The surface that this antibody Fv covered on small ribosomal subunit protein uS9 comprised the amino-terminal segment, a largely hydrophobic patch, and neighboring loops that offered charged side chains and exposed backbone.

The target sequence was: MPNRLIQTVGRRKEAIVRVRLVPGTGKFTLNGKTLEEYFPNKVHQQLIKEPLVTVERTEMFDVIATLVGGGISGQAGALRLGIARALIVFEIDDRPALKKAGFLTRDPRAKERKKYGLKKARKAPQYSKR

The starting antibody was: VH: QVQLQESGPGLVKPSETLSLTCTVSGFSVRKHQFHWVRQAPGKGLEWLGVILDPIMPDYNTPFTSRLTISVDTSKNQFSLKLSSVTAADTAVYYCARVGDGTLGHWGQGTLVTVSS VL: EIVLTQSPDFQSVTPKEKVTITCRASQSVGSDLHWYQQKPDQSPKLLIKHASQSMSGIPSRFSGSGSGTDFTLTINSLEAEDAATYYCQQDKKLPLTFGQGTKLEIK

Predicted complex (target, then binder):
């Protein structure tokens, strides 16, 4: 019987990832493949594990995910978001650490764009076309 | 040192409930995964179940109607209750923790004998 | 449920001989198969994790191999202290399951 206690969705760009956490030892099953098979790039592997490391739960769960759409980097970001959301469903007290680390935003670069934003000292600029 | 220690009565009468506690030191029961495994005298190892606090437990199929695994986070303990026991439930009962990617840490075990 | 079948069930072995114990899974477990040693009146001790990764402090004469459904534990030169029962165990899927055990005795 499947464990249905924790299921979430992560999205980034066109990538959609459905995440399920089940009791386990830290294994990943991603569209039927291991983490290393689906994401051979070690930077992606580390990025995906970050939420589990941050809340110190790397050996509590196996992660089962279905990933569709987008590119491989978008899917890695969507998976990280989905895992972070699932960890909060398991334990709400993990949310401050996950939020502080930035794992709960869909576009982490959105904050940098607003830092020196267009609303400063602005005349009504003409829209260059398009 | 990290310790897992099983405790409970060594003798239980048939049809009664076997009740065991695993006391955990060095690790929080909230941050780790703990299992119960048993071994009848002269026999092999048999997995009983796992619990994640506060998630519902997952039990081995033959035990789903008789087994309860629970956690007391304030005492840093987890427990096993097995109802309606028979002589077939005589075994050494182990608690174990996931470490190093599998069940790497085991208690010493406690023998429970089911006898009139 | 994934059934693990070990072979042999029992073996009496001369010191210094090579010993091979097999474990066959009823469906693929990838490399999620682990080997334990258990001496009388002791808890199981993890020897090999994930098919082939030796635990710290385990003598180099122990090695594991295999993937999928067929796995092997090898003791290259048996020592008297290796007399014990050996179990394979999978954690690919719940319920966790163990092989029935292989008992090694010294001749």
């Amino acid at each position: 019987m499947p464990n249905r206690l924790i299921q979430t969705v992560g999205r980034r760009k066109e990538a959609i990832v459905r995440v399920r956490l089940v009791p386990g030892t830290g294994k990943f099953t991603l569209n039927g493949k291991t983490l290393e098979e689906y994401f051979p790039n070690k930077v992606h592997q580390q990025l995906i594990k970050e939420p589990l490391v941050t809340v110190e739960r790397t050996e509590m769960f196996d992660v089962i995910a279905t990933l569709v759409g987008g590119g491989i980097s978008g899917q890695a970001g969507a998976l990280r978001l989905g895992i972070a959301r699932a960890l909060i469903v398991f334990e709400i007290d993990d949310r401050p650490a996950l939020k502080k680390a930035g794992f709960l935003t869909r576009d982490p670069r959105a904050k940098e764009r607003k830092k020196y934003g267009l609303k400063k000292a602005r005349k009504a600029p003409q829209y260059s076309k398009r | 040192q990290v310790q897992l220690q099983e405790s409970g009565p060594g003798l239980v009468k048939p049809s009664e409930t076997l009740s065991l506690t695993c006391t955990v030191s060095g690790f929080s029961v909230r941050k780790h995964q703990f299992h119960w495994v048993r071994q009848a005298p002269g026999k092999g190892l048999e997995w009983l179940g796992v619990i994640l606090d506060p998630i519902m437990p997952d039990y081995n199929t033959p035990f789903t109607s008789r087994l309860t695994i629970s956690v007391d986070t304030s005492k840093n303990q987890f427990s096993l209750k097995l109802s309606s026991v028979t002589a077939a439930d005589t075994a050494v009962y182990y608690c174990a923790r996931v470490g190093d990617g599998t069940l790497g840490h085991w208690g010493q075990g406690t023998l429970v004998t089911v006898s009139s | 449920e994934i059934v693990l079948t070990q072979s042999p069930d029992f073996q009496s072995v001369t010191p210094k001989e090579k010993v091979t114990i097999t474990c066959r899974a009823s469906q693929s477990v990838g490399s999620d198969l682990h080997w334990y040693q258990q001496k009388p009146d002791q808890s199981p001790k993890l020897l090999i994790k994930h098919a082939s990764q030796s635990m710290s402090g385990i003598p180099s004469r122990f090695s594991g191999s295999g993937s999928g459904t067929d796995f092997t534990l090898t003791i290259n030169s048996l020592e008297a202290e290796d007399a014990a029962t050996y179990y394979c165990q999978q954690d690919k899927k719940l319920p966790l399951t163990f092989g029935q055990g292989t008992k090694l005795e010294i001749k």

All structures and binding effects described here were computed by a predictive model, and none was measured in the laboratory. Residues are numbered sequentially along each chain, without an antibody numbering scheme. Each design was compared with the parent sequence, meaning the best found up to that point.

The first design put lysine in place of heavy-chain Val98, a CDR-H3 residue that rested against target Thr25 and Glu59. It was predicted to bind worse. No reliable binding geometry emerged, but a long, charged side chain may have fitted poorly where the compact valine sat, despite the nearby glutamate.

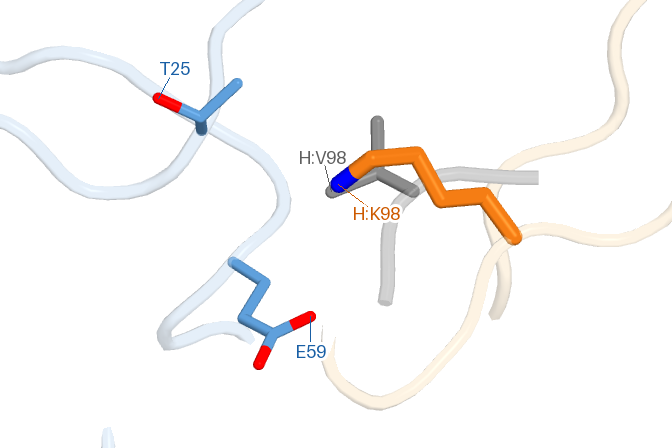
Lysine in place of heavy-chain Val98 is shown beside target Thr25 and Glu59, with the old side chain gray, the new one orange and target residues blue. Each close-up shows one of several predicted models, with close polar atoms joined by dashes; only those that persist from model to model count as bonds in the text.

The next design combined tyrosine in place of heavy-chain Lys31 with isoleucine in place of heavy-chain Leu52. In CDR-H1, the lysine had hydrogen-bonded to the backbone of target Val55, close to the like-charged Arg57. In CDR-H2, the leucine had contacted target Pro23, Met60, Phe61 and Phe90. The pair was predicted to be deleterious. The antibody's placement became uncertain, and neither mutation could be blamed individually.

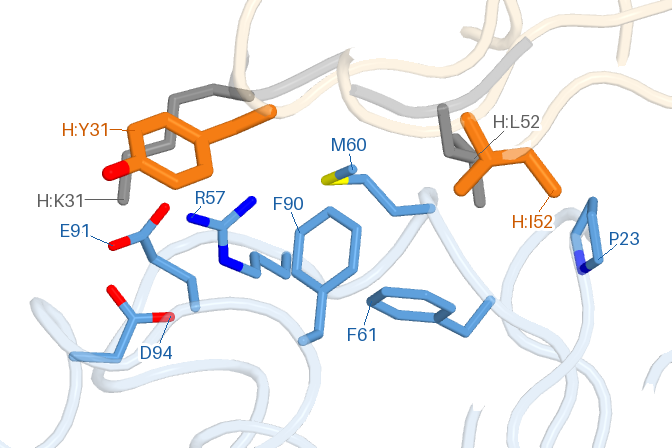
Tyrosine in place of heavy-chain Lys31 and isoleucine in place of Leu52 are overlaid on the parent pose, near target Pro23, Arg57, Met60, Phe61 and Phe90.

Tyrosine was then tried in place of heavy-chain His32, a CDR-H1 residue that grazed target Met60. The design scored below the parent sequence. The larger ring may have lacked room, although no dependable model of the complex was available to show this.

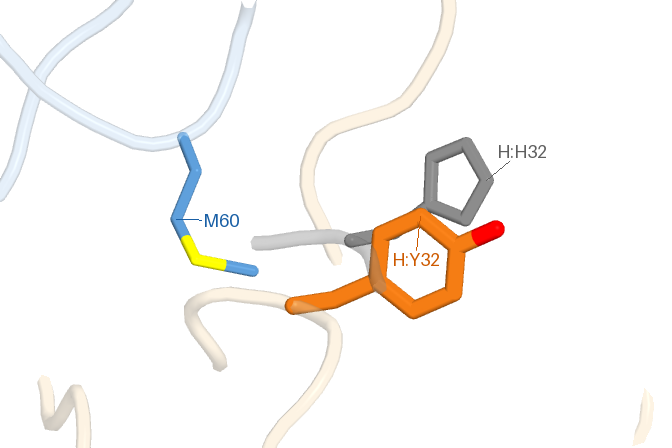
Tyrosine in place of heavy-chain His32 is shown with target Met60.

In CDR-L1, glutamine was put in place of light-chain Asp32, which lay against target Lys27. This was predicted to destabilize the complex. The new contacts were unresolved, but removing a negative charge beside a lysine plausibly cost some attraction.

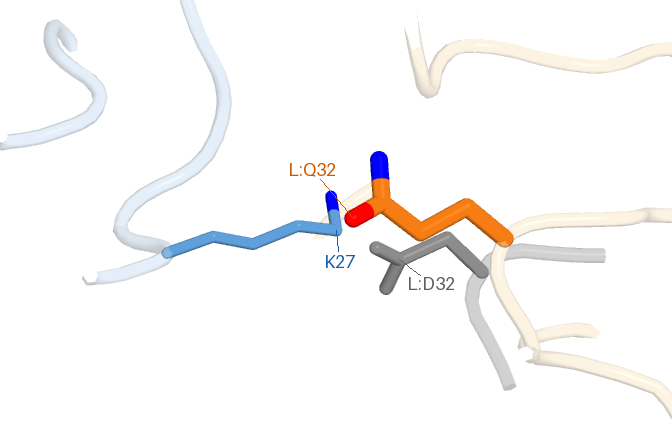
Glutamine in place of light-chain Asp32 is shown with target Lys27.

Another design put asparagine in place of both heavy-chain Asp53 and Asp100. The former, in CDR-H2, had brushed target Phe90, while the latter, in CDR-H3, had hydrogen-bonded through its backbone to target Glu59. The design was predicted to bind better and became the parent sequence. Asn53 packed against target Phe90 and hydrogen-bonded to its backbone, and Asn100 kept the existing bond. Neutral amides may have suited a surface bearing Glu59 and Glu91 better than acids did, though the two contributions were not separated.

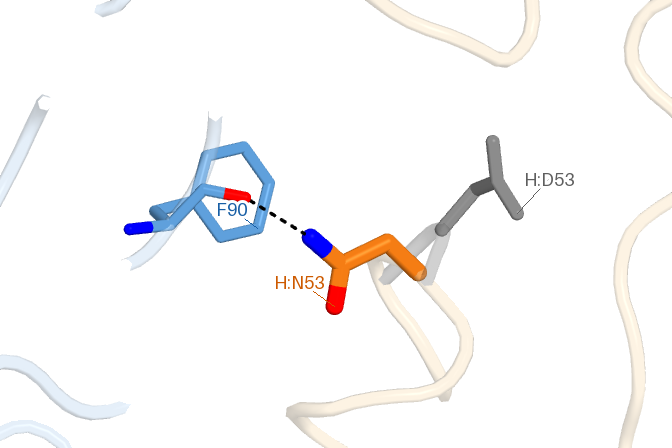
Asparagine in place of heavy-chain Asp53 is shown with target Phe90.

Arginine in place of heavy-chain Pro54 altered a CDR-H2 residue with no persistent target contact. It was predicted to be deleterious. The complex could not be modelled with confidence, so contacts offered no explanation; the proline may have helped shape the loop.

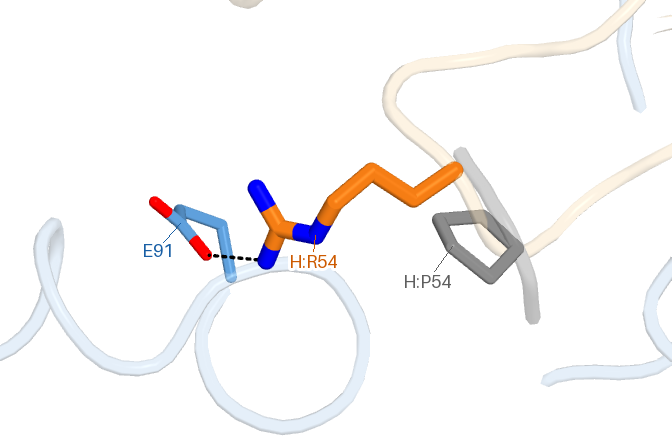
Arginine in place of heavy-chain Pro54 is shown with target Glu91.

Alanine was next put in place of heavy-chain Asp58, another CDR-H2 residue without a regular partner. The mutation was predicted to be neutral and was not kept. The alanine skimmed target Pro2, Asn3 and Pro23, while heavy-chain Gln33 lost its packing against target Pro23 and Gly24. The acid apparently contributed little in this parent sequence.

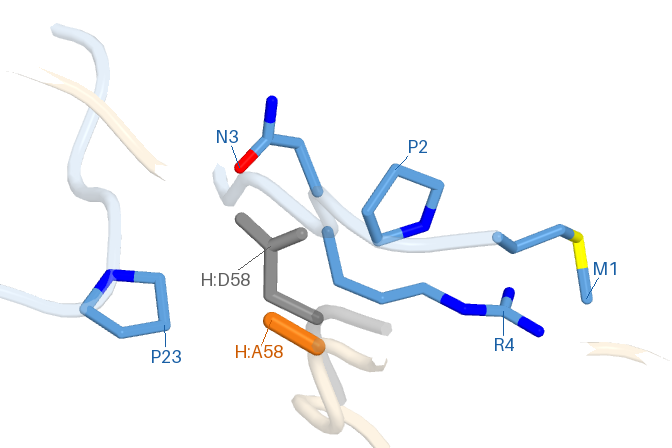
Alanine in place of heavy-chain Asp58 is shown with target Met1 through Arg4 and Pro23.

Leucine in place of heavy-chain Ile55 was paired with glutamine in place of heavy-chain Asn100. The isoleucine had lightly touched target Asn3, Arg4, Ile6, Val89 and Phe90, and the asparagine's backbone had bonded to target Glu59. The design scored about level with the parent sequence, which was retained. Leu55 only grazed target Arg4, and some packing elsewhere was lost. Gln100 preserved the bond to Glu59, as might be expected of a main-chain interaction.

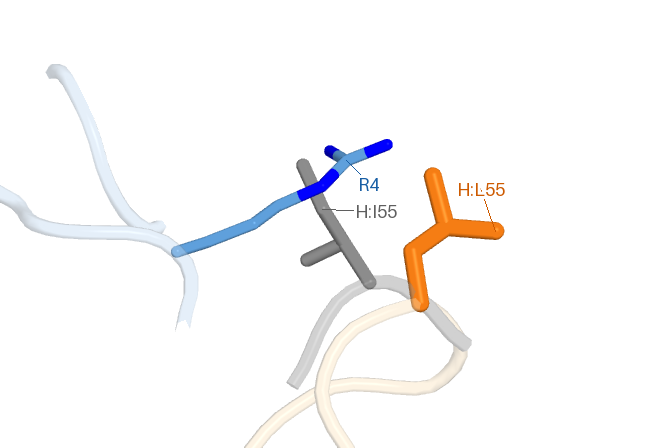
Leucine in place of heavy-chain Ile55 is shown near target Arg4, with the parent antibody overlaid on the new pose.

Arginine was then introduced in place of heavy-chain Gly101, whose backbone in CDR-H3 also bonded to target Glu59. It was predicted to stabilize the complex and was carried forward. The arginine kept that bond, packed against Glu59 and hydrogen-bonded to the backbone of target Thr25 and Gly26. Its added reach seemingly outweighed both the nearby positive charge of target Lys49 and a loss of packing by heavy-chain Gln33.

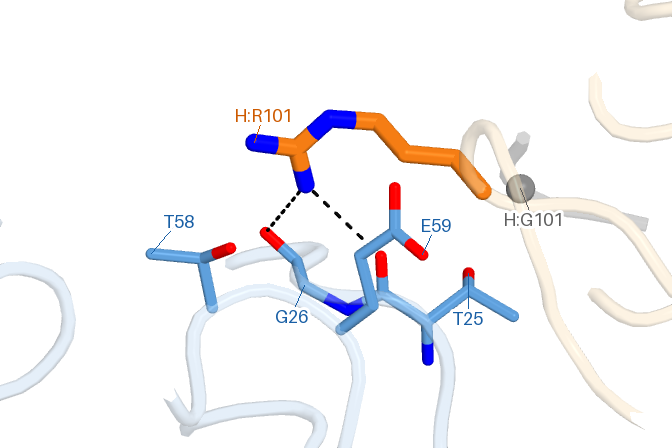
Arginine in place of heavy-chain Gly101 is shown with target Thr25, Gly26, Thr58 and Glu59.

Glycine in place of heavy-chain Val98 removed a side chain that leaned on target Thr25. The design was predicted to bind far worse. Gly98 made no lasting contact, and gains elsewhere, including a salt bridge from light-chain Asp32 to target Lys27, did not compensate. Together with the lysine result, this suggested that the site needed a compact hydrophobic side chain.

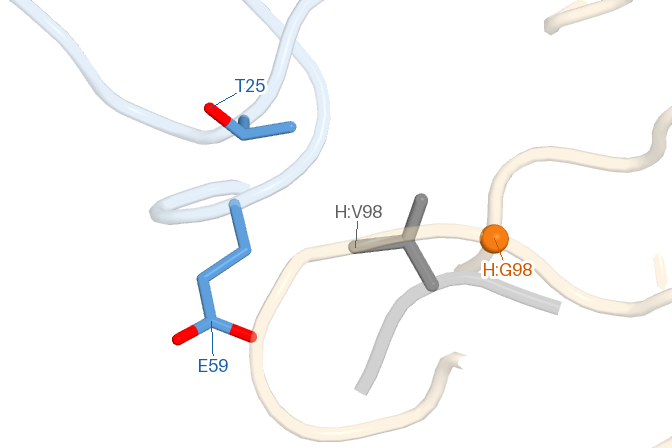
Glycine in place of heavy-chain Val98 is shown with target Thr25 and Glu59.

The following design carried arginine in place of heavy-chain Asn100 and tryptophan in place of light-chain Lys92. The asparagine's backbone had bonded to target Glu59, and the lysine, in CDR-L3, had made glancing contact with target Lys27 and Asp62. The pair scored far below the parent sequence. No trustworthy arrangement of the complex was found, and either bulky replacement could have disturbed the fit.

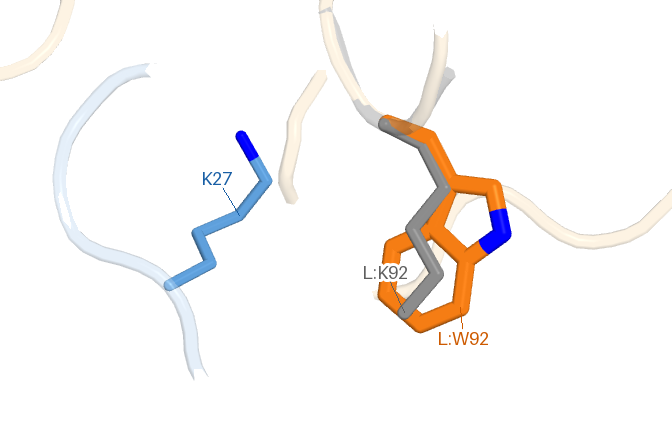
Tryptophan in place of light-chain Lys92 is overlaid on the parent pose, near target Lys27.

In CDR-H2, glycine was put in place of heavy-chain Pro57, which rested on target Met1. This design was predicted to bind far better and became the parent sequence. Heavy-chain Gly57 and Ile55 both formed backbone-to-backbone hydrogen bonds with target Asn3, and heavy-chain Ile51 met target Pro2, although heavy-chain Arg101 stopped packing against target Glu59. Unlike proline, glycine has an amide hydrogen and a flexible backbone, which probably let the loop pair with the target's amino terminus.

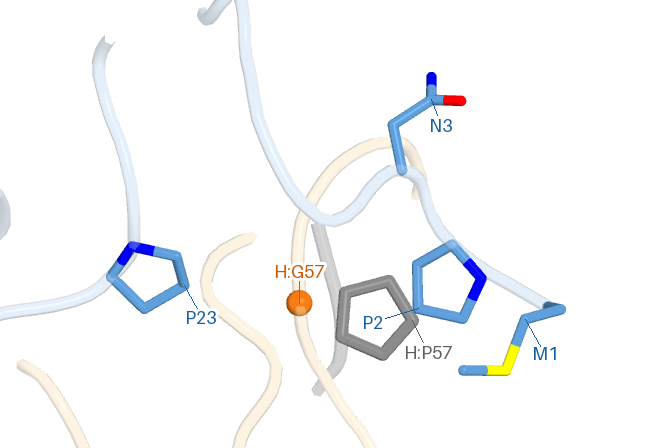
Glycine in place of heavy-chain Pro57 is shown with target Met1, Pro2, Asn3 and Pro23.

Tryptophan was next tried in place of heavy-chain Arg101, which hydrogen-bonded to target Thr25, Gly26 and Glu59. The mutation was predicted to be neutral, and arginine stayed. The tryptophan kept the backbone bond to Glu59 and lay against target Gly26, Thr58 and Glu59. Broader packing, perhaps with relief of repulsion from target Lys49, appeared to offset the lost side-chain hydrogen bonds.

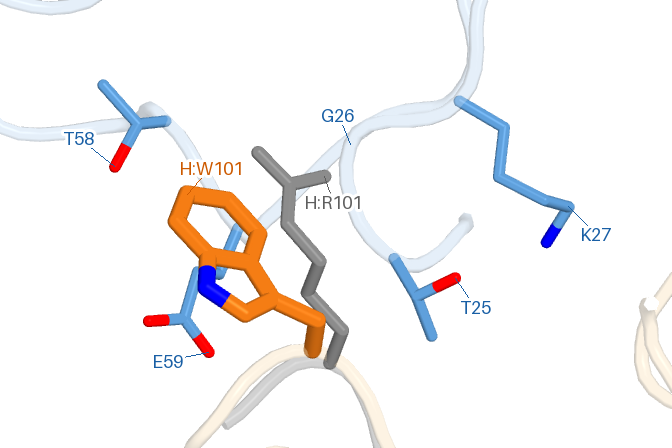
Tryptophan in place of heavy-chain Arg101 is shown with target Thr25, Gly26, Lys27, Thr58 and Glu59.

Proline was put in place of heavy-chain Asp58, which by now formed a salt bridge with target Arg4. It was predicted to be strongly deleterious. The antibody shifted, the proline settled against target Asn3 and Pro23, and heavy-chain Ile51 and Asn53 lost their hold on target Pro2 and Phe90, respectively. Both the lost charge and the constrained backbone may have mattered; alanine had been tolerated here, but before the salt bridge existed.

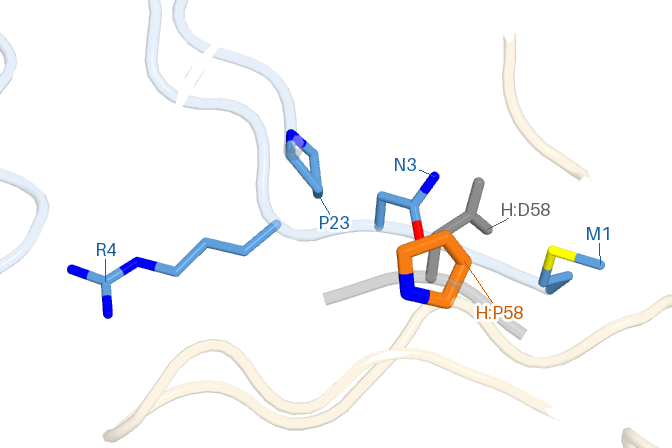
Proline in place of heavy-chain Asp58 is shown with target Met1, Asn3, Arg4 and Pro23.

Leucine in place of heavy-chain Met56 was combined with alanine in place of heavy-chain Gly57. The methionine had nestled among target Leu5, Ile6, Leu21, Val22, Pro23, Phe61 and Phe90, while the glycine had bonded to target Asn3. The combination was predicted to destabilize the complex. Leu56 did not reach target Leu5 or Leu21, and the loop's hydrogen bonds to Asn3 disappeared, though some contacts formed elsewhere. Either leucine's shorter reach or alanine's more restricted backbone could have been responsible.

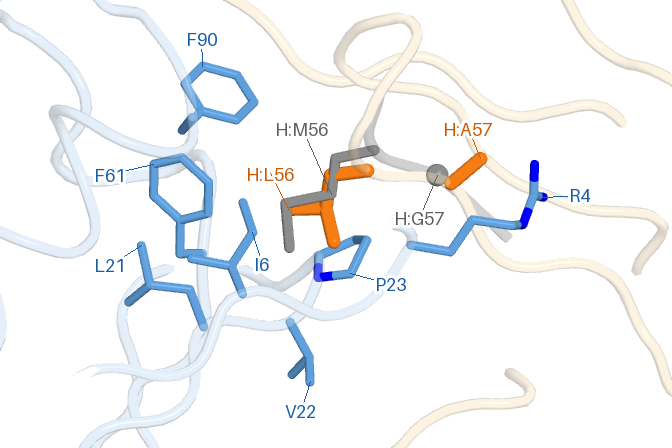
Leucine in place of heavy-chain Met56 and alanine in place of Gly57 are shown with target Arg4, Ile6, Leu21, Val22, Pro23, Phe61 and Phe90.

Phenylalanine in place of heavy-chain Tyr59 was tried with threonine in place of heavy-chain Arg101. The tyrosine, in CDR-H2, had covered target Met1 and Pro2, and the arginine had bonded to target Thr25, Gly26 and Glu59. The design scored far below the parent sequence. Phe59 retained only Met1, Thr101 scarcely reached Glu59, and heavy-chain Val50 and Ile55 lost packing. Threonine was probably too short to span the target loops, but the missing tyrosine hydroxyl may also have contributed.

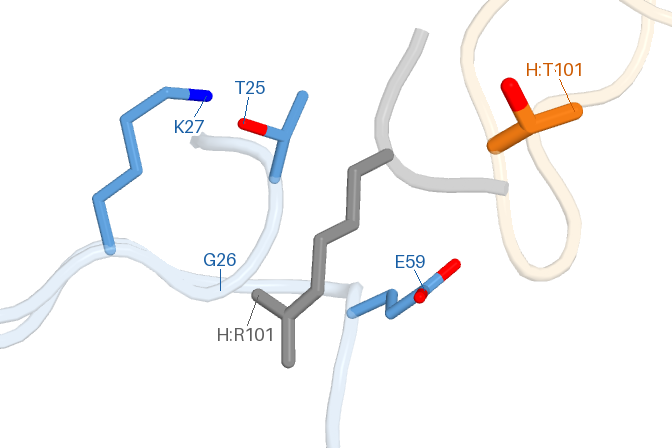
Threonine in place of heavy-chain Arg101 is shown with target Thr25, Gly26, Lys27 and Glu59.

The best design overall carried heavy-chain Asn53, Gly57, Asn100 and Arg101 with an unchanged light chain, and it was predicted to bind far better than the starting antibody, through a confidently modelled interface.

Its sequence was: VH: QVQLQESGPGLVKPSETLSLTCTVSGFSVRKHQFHWVRQAPGKGLEWLGVILNPIMGDYNTPFTSRLTISVDTSKNQFSLKLSSVTAADTAVYYCARVGNRTLGHWGQGTLVTVSS VL: EIVLTQSPDFQSVTPKEKVTITCRASQSVGSDLHWYQQKPDQSPKLLIKHASQSMSGIPSRFSGSGSGTDFTLTINSLEAEDAATYYCQQDKKLPLTFGQGTKLEIK

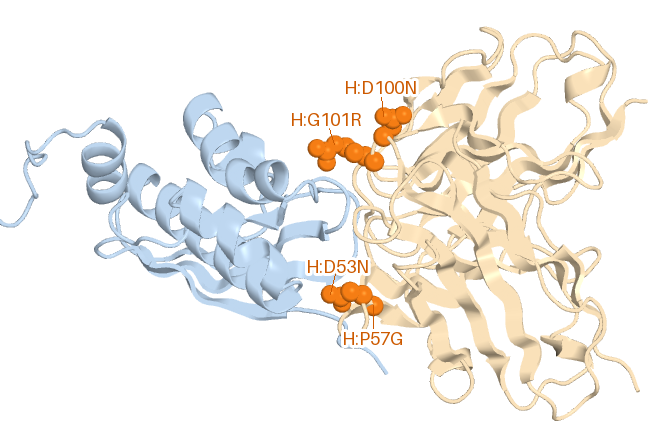
The whole final complex is shown with the target pale blue, the antibody pale orange and the side chains that differ from the start as orange spheres.

The predictions favored an interface carried mainly by the heavy chain. In CDR-H2, hydrophobic Leu52 and Met56 covered the patch around target Pro23, Phe61 and Phe90, while flexible Gly57, acidic Asp58 and aromatic Tyr59 engaged the target's amino terminus. Neutral amides at heavy-chain positions 53 and 100 were preferred to acids, at least as a pair. In CDR-H3, the target loops bearing Thr25 and Glu59 were best matched by compact Val98 and a large residue at position 101, either arginine or tryptophan. Acidic light-chain Asp32 and Asp91 accompanied target Lys27.

The predictions disfavored proline at heavy-chain position 57 or 58, lysine or glycine at 98, tyrosine at 32 and arginine at 54, as well as glutamine at light-chain position 32. Overall, they favored a binder that covered the hydrophobic patch while leaving its own backbone free to hydrogen-bond with the target.